# Editing an antibody Fv against a Roadblock/LAMTOR2 domain-containing protein

The starting design was a 220-residue antibody Fv that sat across a mostly helical face of a Roadblock/LAMTOR2 domain-containing protein from unclassified Acidobacteriota. All structures and outcomes here were computed, not measured.

Target sequence: MRSVLQEVLDRIPGSLGAAVVGLDGIPVEKVSARPGFSIDLASAEAIGVIKRAVASMRDRPAGDLEELSITGKSGLTVLRALGSDYYLCVVVGPDGIPGRARYEAWRAGLQLQEAIG

Starting design, numbered sequentially along each chain: VH: DVQLQESGPSLVKPSQTLSLTCSVTGDSISYMAWSWIRKFPGNRLEYMGYVFDDGYSEYNPSLKSRISITRDTSKNQYYLDLNSVTTEDTATYYCANDPPEYWGQGTLVTVSA VL: DIVLTQSPATLSVTPGNSVSLSCRASQSVSTNLHWYQQKSHESPRLLIKYASTRLSGIPSRFSGSGSGTDFTLSINSVETEDFGMYFCQQDRSIIDTFGGGTKLEIK

In silico complex, binder last:
């Protein structure tokens, strides 16, 4: 798992961190691009957003949540479901390319899903 | 079932722009990434570049001054433009998803006066 | 650029025998090395992803191994439909590169 997360950081210019996070907000694996960035805090915040998004989608025809991305002036976060119990969280700084981040998260998600089983 | 199909001219004159279209069925090009790859005479493959779901493109540095990869999501098509071609650009051109798993059938483009 | 060097350039084999094809990278690609087959007048076909993971529908006689810079595609008991070109490809760098290919032909 850690090597896949490191590949994500290596292939996304401006990435800050990545983690596989359980629904309790606790990373099961994580990497950070720099010491001052807290992937733990970002992961905990991300799960809060995920839970609200899942609740909002209940009884909608779109099906289960697959991906949520949050874009702001300070950067972006991509959240991708890994089955029902885990999420990939990728955090990228303000100069990041959103399409690159979504692509790399999707690609890493395929590998991580196989690892989790 | 994802299917890709290249279309465009089979003959292009030197100094002109080579323009190809990839038509995609069975999936939306609004998701993930989509690539162009070419095969030269002598069986050498070259990855030319790809376009992401937000329209941002990455190009092989050897082609960066001459290449453009764009898309039209309303038609579910993406495009290759290669400027200022020479006979060295004669190749079979493939479109593919990325990572390349589903490939078009390929189209031979000959650059000749 | 990461250069992939495939050897041998041509490999002649009698059906039923086993072969190994080599791919060497100019710098580490970890396990980001994939193998394709291309038969005459066909598009490339992905056989092995991430050095050793065989795609669904690929016969078990195909296997891949290696990491870092040295990779091998093995074909046990070559069948007549296996003849053609074999390419390695890496995607550790932002722009992928392909090896020069190995032609597998009947002896």
């Amino acid at each position: 798992m850690r090597s896949v997360l490191q590949e994500v950081l290596d292939r996304i210019p401006g990435s800050l961190g990545a983690a596989v996070v359980g629904l309790d907000g606790i990373p099961v694996e994580k990497v950070s691009a720099r010491p001052g960035f807290s992937i733990d805090l970002a992961s905990a915040e991300a799960i809060g957003v995920i839970k609200r998004a899942v609740a909002s989608m209940r009884d909608r025809p779109a099906g289960d949540l697959e991906e949520l991305s949050i874009t702001g002036k300070s950067g972006l976060t991509v959240l991708r479901a890994l089955g029902s119990d885990y999420y990939l969280c990728v955090v990228v700084g303000p100069d990041g390319i959103p399409g690159r981040a979504r692509y790399e998260a999707w690609r890493a998600g395929l590998q991580l899903q196989e690892a989790i089983g | 079932d994802v299917q890709l199909q290249e279309s465009g001219p089979s003959l292009v004159k030197p100094s002109q722009t080579l323009s190809l279209t990839c038509s995609v069925t069975g999936d939306s090009i609004s998701y993930m990434a989509w690539s162009w790859i070419r095969k030269f005479p002598g069986n050498r493959l070259e990855y030319m570049g790809y376009v992401f779901d937000d329209g941002y493109s990455e190009y092989n540095p050897s082609l960066k001054s001459r290449i453009s990869i764009t898309r039209d999501t309303s038609k579910n098509q993406y495009y290759l433009d290669l400027n200022s071609v020479t006979t060295e650009d004669t190749a079979t051109y493939y479109c593919a998803n990325d990572p390349p798993e589903y490939w078009g059938q390929g189209t031979l483009v000959t650059v000749s006066a | 650029d990461i250069v992939l060097t495939q050897s041998p350039a041509t490999l002649s084999v009698t059906p039923g025998n086993s072969v190994s094809l080599s791919c060497r990278a100019s710098q580490s690609v970890s396990t980001n090395l994939h193998w394709y087959q291309q038969k005459s007048h066909e598009s490339p076909r992905l056989l092995i992803k991430y050095a050793s993971t065989r795609l669904s529908g690929i016969p078990s006689r195909f296997s891949g191994s290696g990491s870092g810079t040295d990779f091998t595609l093995s074909i046990n008991s070559v069948e007549t439909e296996d003849f053609g070109m074999y390419f390695c490809q890496q995607d550790r760098s932002i722009i992928d590169t392909f090896g020069g290919g190995t032609k597998l032909e009947i002896k």

Heavy-chain A33, F52, D98 and P99 surrounded target Y103, while heavy-chain M32 and P99 lay against target W106. Heavy-chain D53 and E58 formed salt bridges with target R102 and R100, respectively. Light-chain CDR-L3 met target E7, D10, R11 and R107, light-chain Y50 hydrogen-bonded to target Q111, and light-chain K49 paired with target E114.

Each design was made from, and compared with, the best one so far, called the baseline.

1. Predicted affinity after heavy-chain D53Y + light-chain N32S stood above that of the starting design. In CDR-H2, the aspartate's salt bridge with target R102 gave way to a tyrosine that only grazed target E67, R80, R102 and W106. In CDR-L1, the serine brushed target E7, where asparagine had made a hydrogen bond. Neither change obviously explained the gain, but nearby packing shifted: heavy-chain A33 reached target W106, heavy-chain Y50 reached target Y103, and heavy-chain F52 traded target G99 and R100 for R102. That reseating may have helped. Both edits entered the baseline.

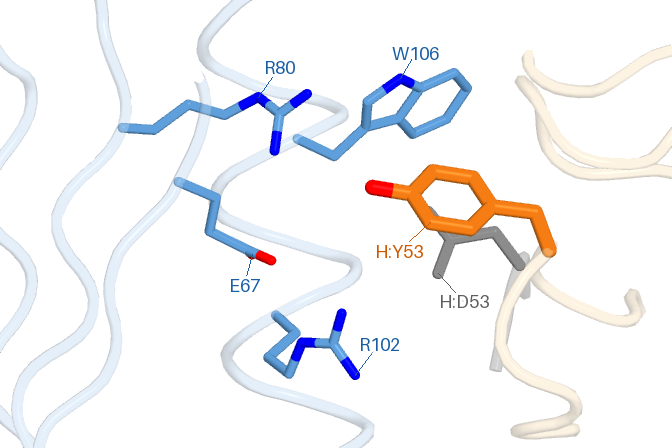
Heavy-chain D53Y near target E67, R80, R102 and W106, with the old binder laid onto the new pose, the old side chain gray, the new one orange and target residues blue. These views use one predicted model apiece and draw its polar contacts as dashes; the discussion ignores those that don't recur across predictions.

2. The predicted change in binding for heavy-chain Y56R + light-chain S30E was a large decrease. The CDR-H2 tyrosine had rested against target I97, G99 and R100, whereas the CDR-L1 serine had made no lasting contact. The variant could not be placed reliably, so its contacts were unknown. Replacing a ring with a positive charge beside target R100 was one plausible cost. Neither edit was kept.

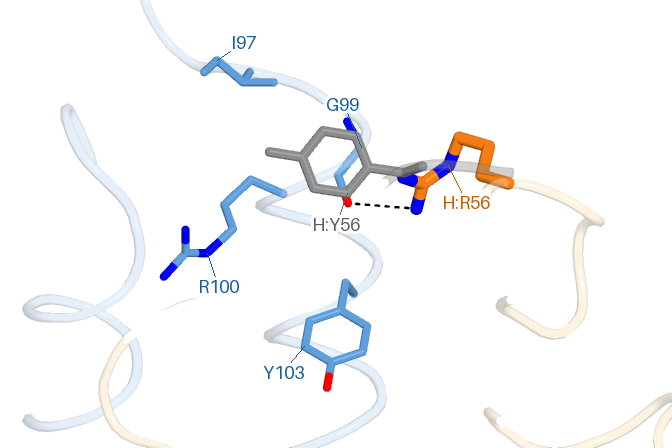
Heavy-chain Y56R with target I97, G99, R100 and Y103.

3. Heavy-chain D98S + light-chain Y50T hurt predicted binding badly. The CDR-H3 serine preserved the aspartate's hydrogen bond to target Y103. In CDR-L2, however, threonine lost both the packing and the hydrogen bond that tyrosine had made with target Q111. Its shorter reach seemed the likelier problem, although the heavy-chain edit also removed a charge. The baseline stayed as it was.

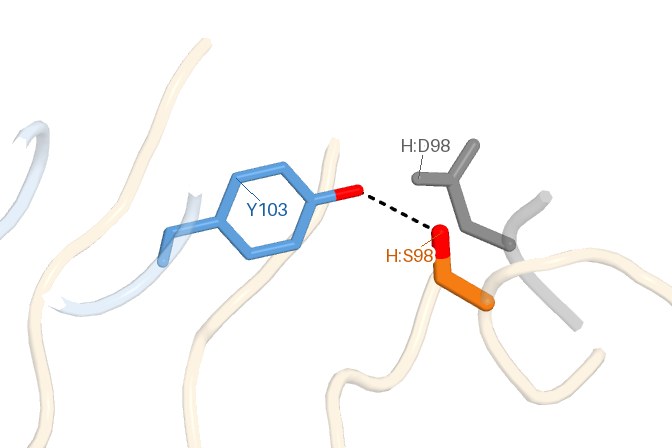
Heavy-chain D98S beside target Y103.

4. Heavy-chain M32W + light-chain D91W produced weaker modelled binding. The CDR-H1 tryptophan kept methionine's contact with target W106 and added target L110. The CDR-L3 tryptophan retained a backbone hydrogen bond to target R11 but gave up the salt bridge and backbone bond to target R107. Light-chain Y50 also lost its hydrogen bond to target Q111. The added packing apparently did not repay these polar losses, and the edits were dropped.

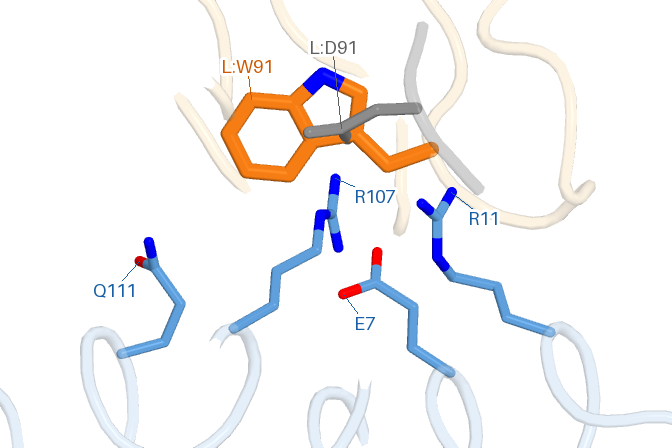
Light-chain D91W among target E7, R11, R107 and Q111.

5. The heavy-chain D54M + Y56L design was expected to bind far less avidly than the baseline. These CDR-H2 edits removed an aspartate paired with target R102 and a tyrosine lying over target I97, G99 and R100. No dependable pose emerged. Two nonpolar side chains may have been a poor match for this arginine-rich patch, and neither was carried forward.

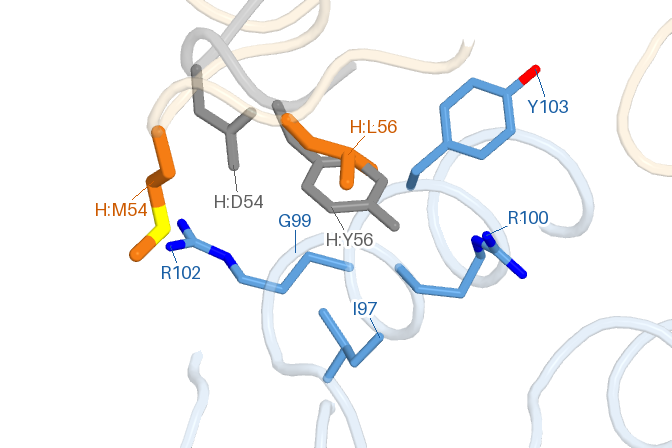
Heavy-chain D54M + Y56L with target I97, G99, R100, R102 and Y103.

6. With light-chain D91E + S93R, the Fv was predicted to bind more weakly than the baseline. Glutamate kept the salt bridge to target R107 but lost the backbone hydrogen bond to it. Arginine leaned on target D10 and lost serine's backbone bond to target R11. Longer side chains may have disturbed the fit of the CDR-L3 backbone, even with the charge pair intact. Both edits were set aside.

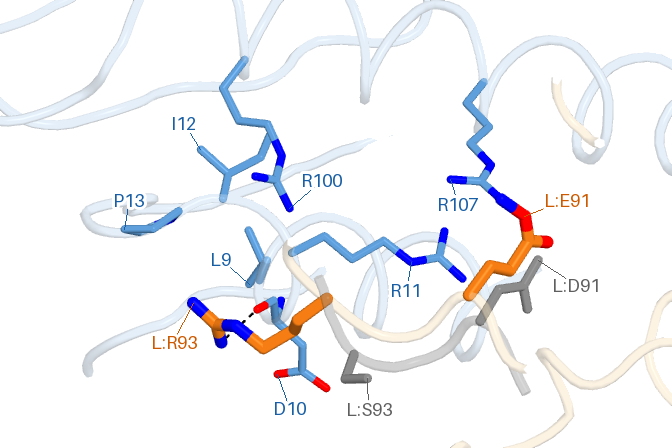
Light-chain D91E + S93R with nearby target residues, including D10, R11, R100 and R107.

7. Computed affinity after heavy-chain D54S + light-chain R92Y stood about level with the baseline. Serine gave up the salt bridge to target R102 and only skimmed that residue. In CDR-L3, tyrosine replaced arginine's salt bridge to target D10 with a hydrogen bond and packed against target E7 and D10. Both edits could have been neutral, or a loss could have cancelled a gain. The baseline was retained.

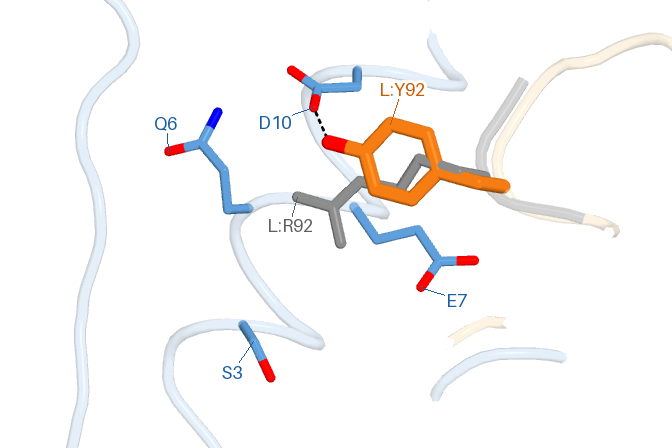
Light-chain R92Y alongside target S3, Q6, E7 and D10.

8. For heavy-chain A33W + F52S, predicted binding showed a steep decrease. The CDR-H1 alanine had fitted against target Y103 and W106, and the CDR-H2 phenylalanine against the same pair plus target R102. The model gave no trustworthy placement. Tryptophan may have crowded a small space while serine emptied a large one, but the effects could not be separated. The pair was discarded.

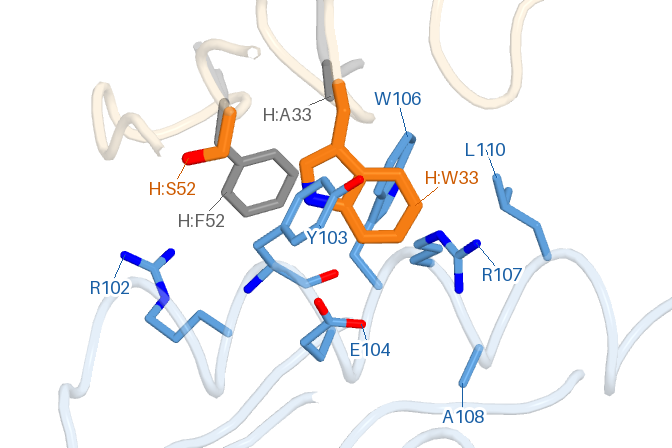
Heavy-chain A33W + F52S laid onto the earlier design's pose, near target residues including R102, Y103, W106 and R107.

9. Heavy-chain F52I + light-chain Y50F greatly hurt modelled binding. One edit removed the ring against target R102, Y103 and W106, and the other removed the hydroxyl from the tyrosine bonded to target Q111. The new contacts were uncertain because the pose was unresolved. Although both edits looked conservative, branched isoleucine may have been unable to replace a flat aromatic face. Neither was adopted.

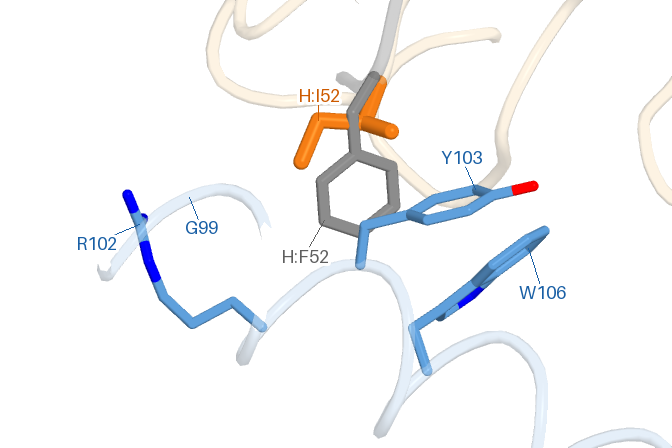
Heavy-chain F52I with target G99, R102, Y103 and W106.

10. Light-chain S32Y + R92K left predicted binding essentially unaltered. Tyrosine packed against target E7 and Q111, where serine had hardly touched the former. Lysine formed a salt bridge with target E7 in place of arginine's with target D10, and added a backbone hydrogen bond to target R11. Meanwhile, light-chain Y50 lost its hydrogen bond to target Q111. Gains and losses seemed to balance, and the baseline did not change.

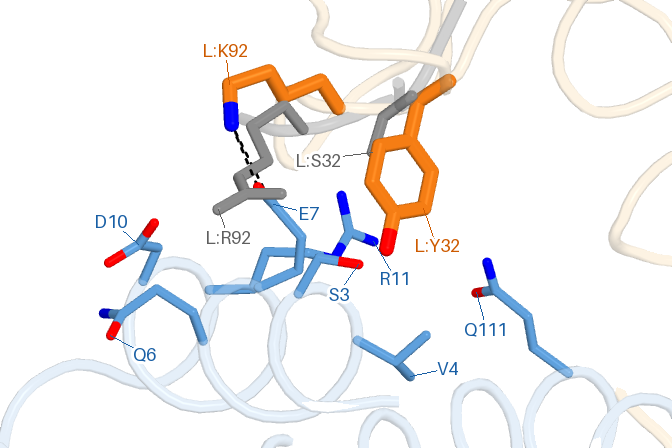
Light-chain S32Y + R92K near target residues including E7, D10, R11 and Q111.

11. The heavy-chain Y50G + F52I design was expected to hold the target much less avidly than the baseline. Both CDR-H2 rings had touched target Y103, and the phenylalanine had also met target R102 and W106. No reliable complex was obtained. Removing both rings probably stripped away much of the surface around target Y103, and glycine may also have loosened the backbone. The edits went no further.

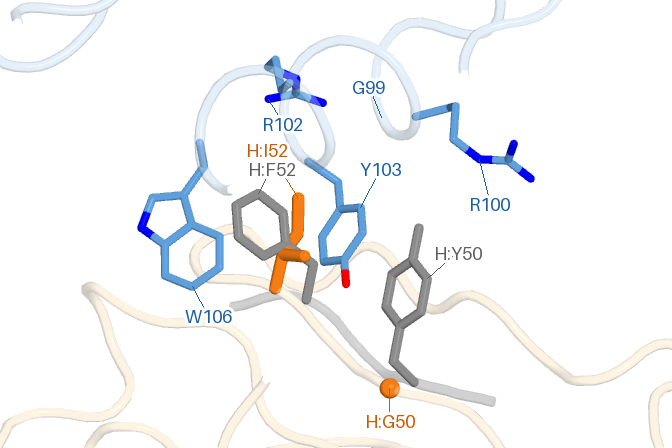
Heavy-chain Y50G + F52I with target G99, R100, R102, Y103 and W106.

12. With light-chain D91T + R92Y, the Fv was predicted to bind more strongly than the baseline. Threonine kept the backbone hydrogen bonds to target R11 and R107, exchanged the salt bridge with the latter for a hydrogen bond, and removed a negative charge from beside target E7. Tyrosine lost arginine's salt bridge but lay against target E7 and D10, hydrogen-bonded to target D10 and added a backbone bond to target R11. The same tyrosine had brought no net gain in design 7, which suggested that relieving repulsion mattered, though its different partner there left the credit uncertain. Both edits joined the baseline.

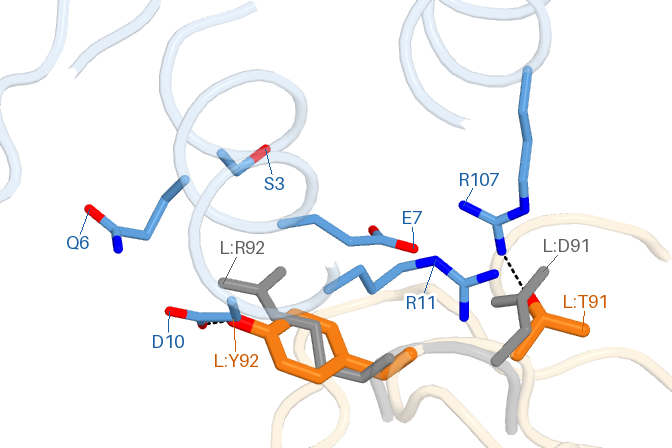
Light-chain D91T + R92Y with target S3, Q6, E7, D10, R11 and R107.

13. Predicted affinity after heavy-chain F52W + light-chain Y92V fell far below the baseline's. The edits enlarged the ring facing target R102, Y103 and W106 and removed the ring along target E7 and D10. Without a credible pose, crowding by tryptophan and lost contact at valine were both only possibilities. Neither edit was kept.

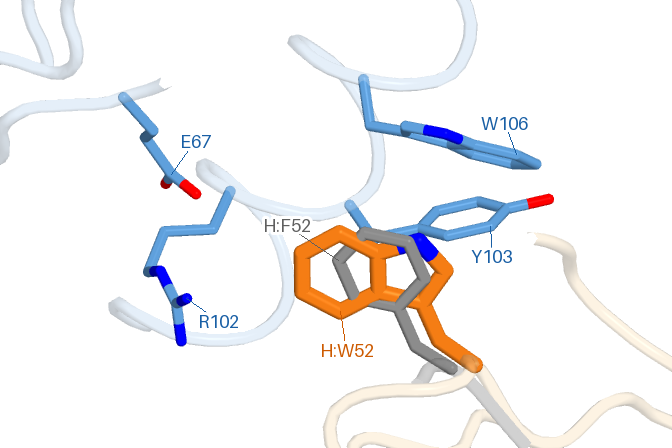
Heavy-chain F52W near target E67, R102, Y103 and W106.

14. The computed change in binding for heavy-chain D54E + light-chain T91Y was a large decrease. Glutamate kept the salt bridge to target R102, though not the packing. Tyrosine preserved threonine's hydrogen bonds to target R11 and R107 and added packing against the latter. These contacts did not explain so large a drop. The baseline stood.

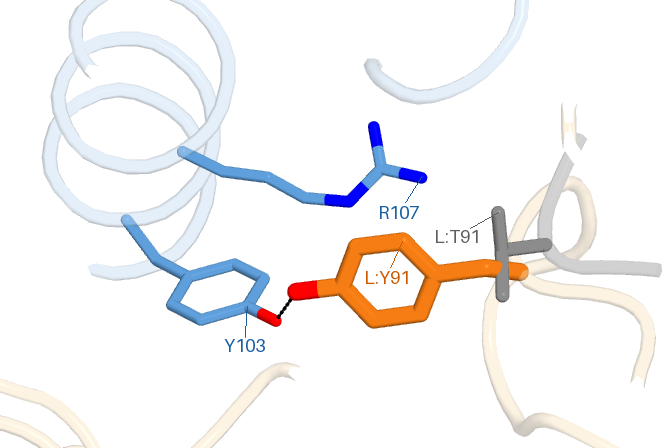
Light-chain T91Y beside target Y103 and R107.

15. Light-chain Y50K + Y92N severely hurt predicted binding. Lysine left target Q111 for a salt bridge with target E7. Asparagine scarcely reached target D10 and R11, losing the tyrosine's packing and hydrogen bonds, and light-chain T91 lost its backbone bond to target R107. New charge pairs, including light-chain D96 with target R11, apparently could not replace the two rings. The edits were dropped.

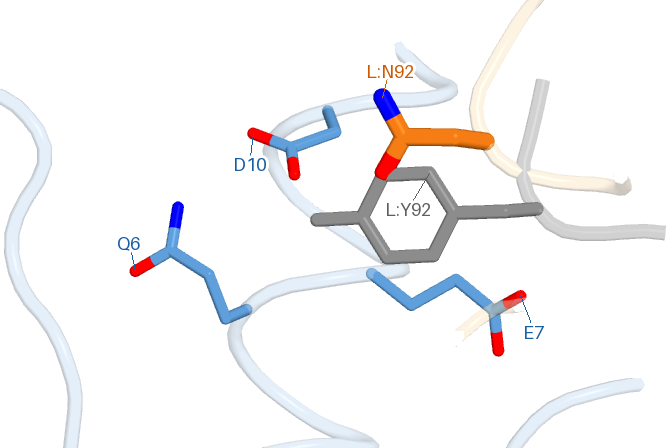
Light-chain Y92N with target Q6, E7 and D10.

16. Heavy-chain Y31R + E58D produced tighter modelled binding. In CDR-H1, a tyrosine that had only brushed target W106 became an arginine with a backbone hydrogen bond to that residue and a salt bridge to target E66. In CDR-H2, the shorter aspartate kept the salt bridge to target R100 and also packed against it, while heavy-chain Y56 gained a hydrogen bond to the same arginine. The new charge pair, the closer fit or both may have contributed. The two edits were carried forward.

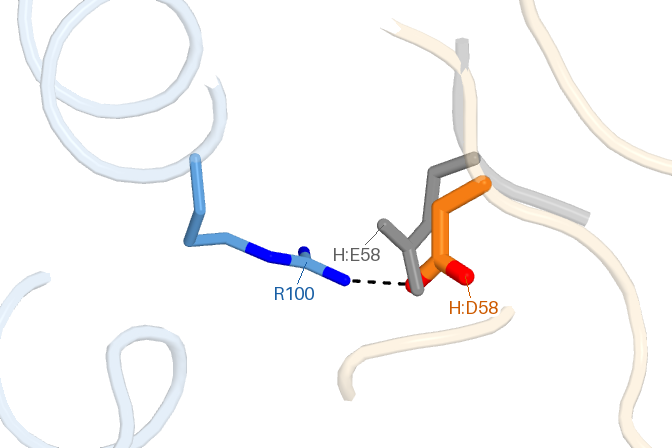
Heavy-chain E58D beside target R100.

17. The heavy-chain Y50R + Y56M design was expected to bind far less avidly than the baseline. Arginine lost the tyrosine's contact with target Y103 and brought a positive charge close to target R11. Methionine touched target I97 instead of target G99 and R100, and the salt bridge from heavy-chain R31 to target E66 disappeared. Repulsion and lost aromatic packing plausibly acted together. Neither edit was retained.

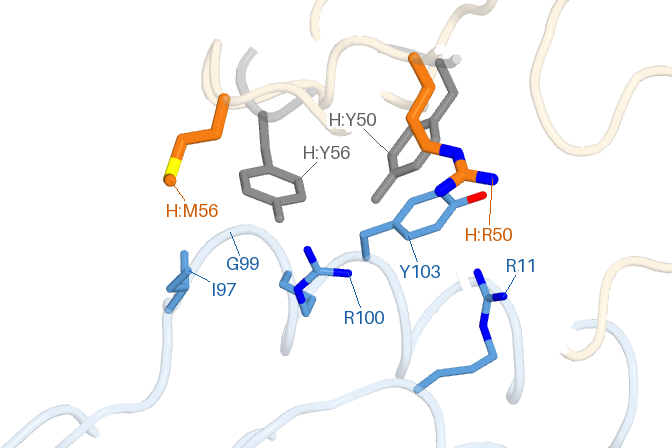
Heavy-chain Y50R + Y56M with target R11, I97, G99, R100 and Y103.

Design 16 was the best overall, with a confidently modelled interface and far better predicted binding than the start. It carried heavy-chain Y31R + D53Y + E58D and light-chain N32S + D91T + R92Y.

Final design: VH: DVQLQESGPSLVKPSQTLSLTCSVTGDSISRMAWSWIRKFPGNRLEYMGYVFYDGYSDYNPSLKSRISITRDTSKNQYYLDLNSVTTEDTATYYCANDPPEYWGQGTLVTVSA VL: DIVLTQSPATLSVTPGNSVSLSCRASQSVSTSLHWYQQKSHESPRLLIKYASTRLSGIPSRFSGSGSGTDFTLSINSVETEDFGMYFCQQTYSIIDTFGGGTKLEIK

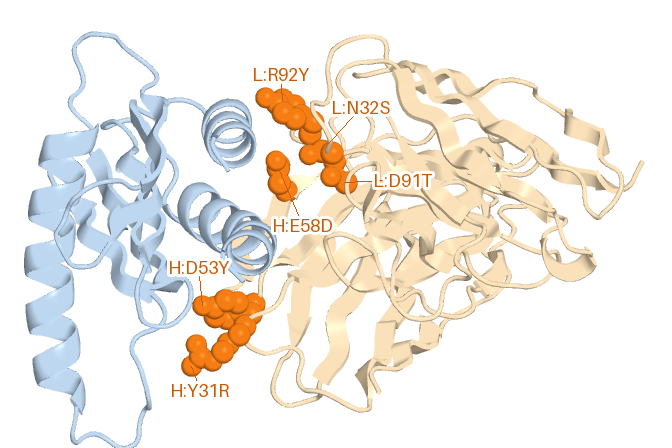
The whole final complex, with the target pale blue, the binder pale orange and side chains that differ from the start as orange spheres.

Against this target, the predictions favored an aromatic core around target Y103 and W106, built from heavy-chain Y50 and F52 beside a small heavy-chain A33. They also favored tyrosines at heavy-chain 56, over target G99 and R100, at light-chain 50, against target Q111, and at light-chain 92, along target E7 and D10. A small, neutral, polar residue at light-chain 91 suited the CDR-L3 backbone bonds to target R11 and R107. Complementary charges completed the interface: heavy-chain R31, D54 and D58 faced target E66, R102 and R100, respectively, and light-chain K49 faced target E114.

The predictions disfavored every design that replaced heavy-chain Y50, F52 or Y56 or light-chain Y50. They also argued against long or bulky side chains at light-chain 91 and positive charges beside the target's arginines. Because all edits came in pairs, these preferences were best supported where several different substitutions at one position pointed the same way.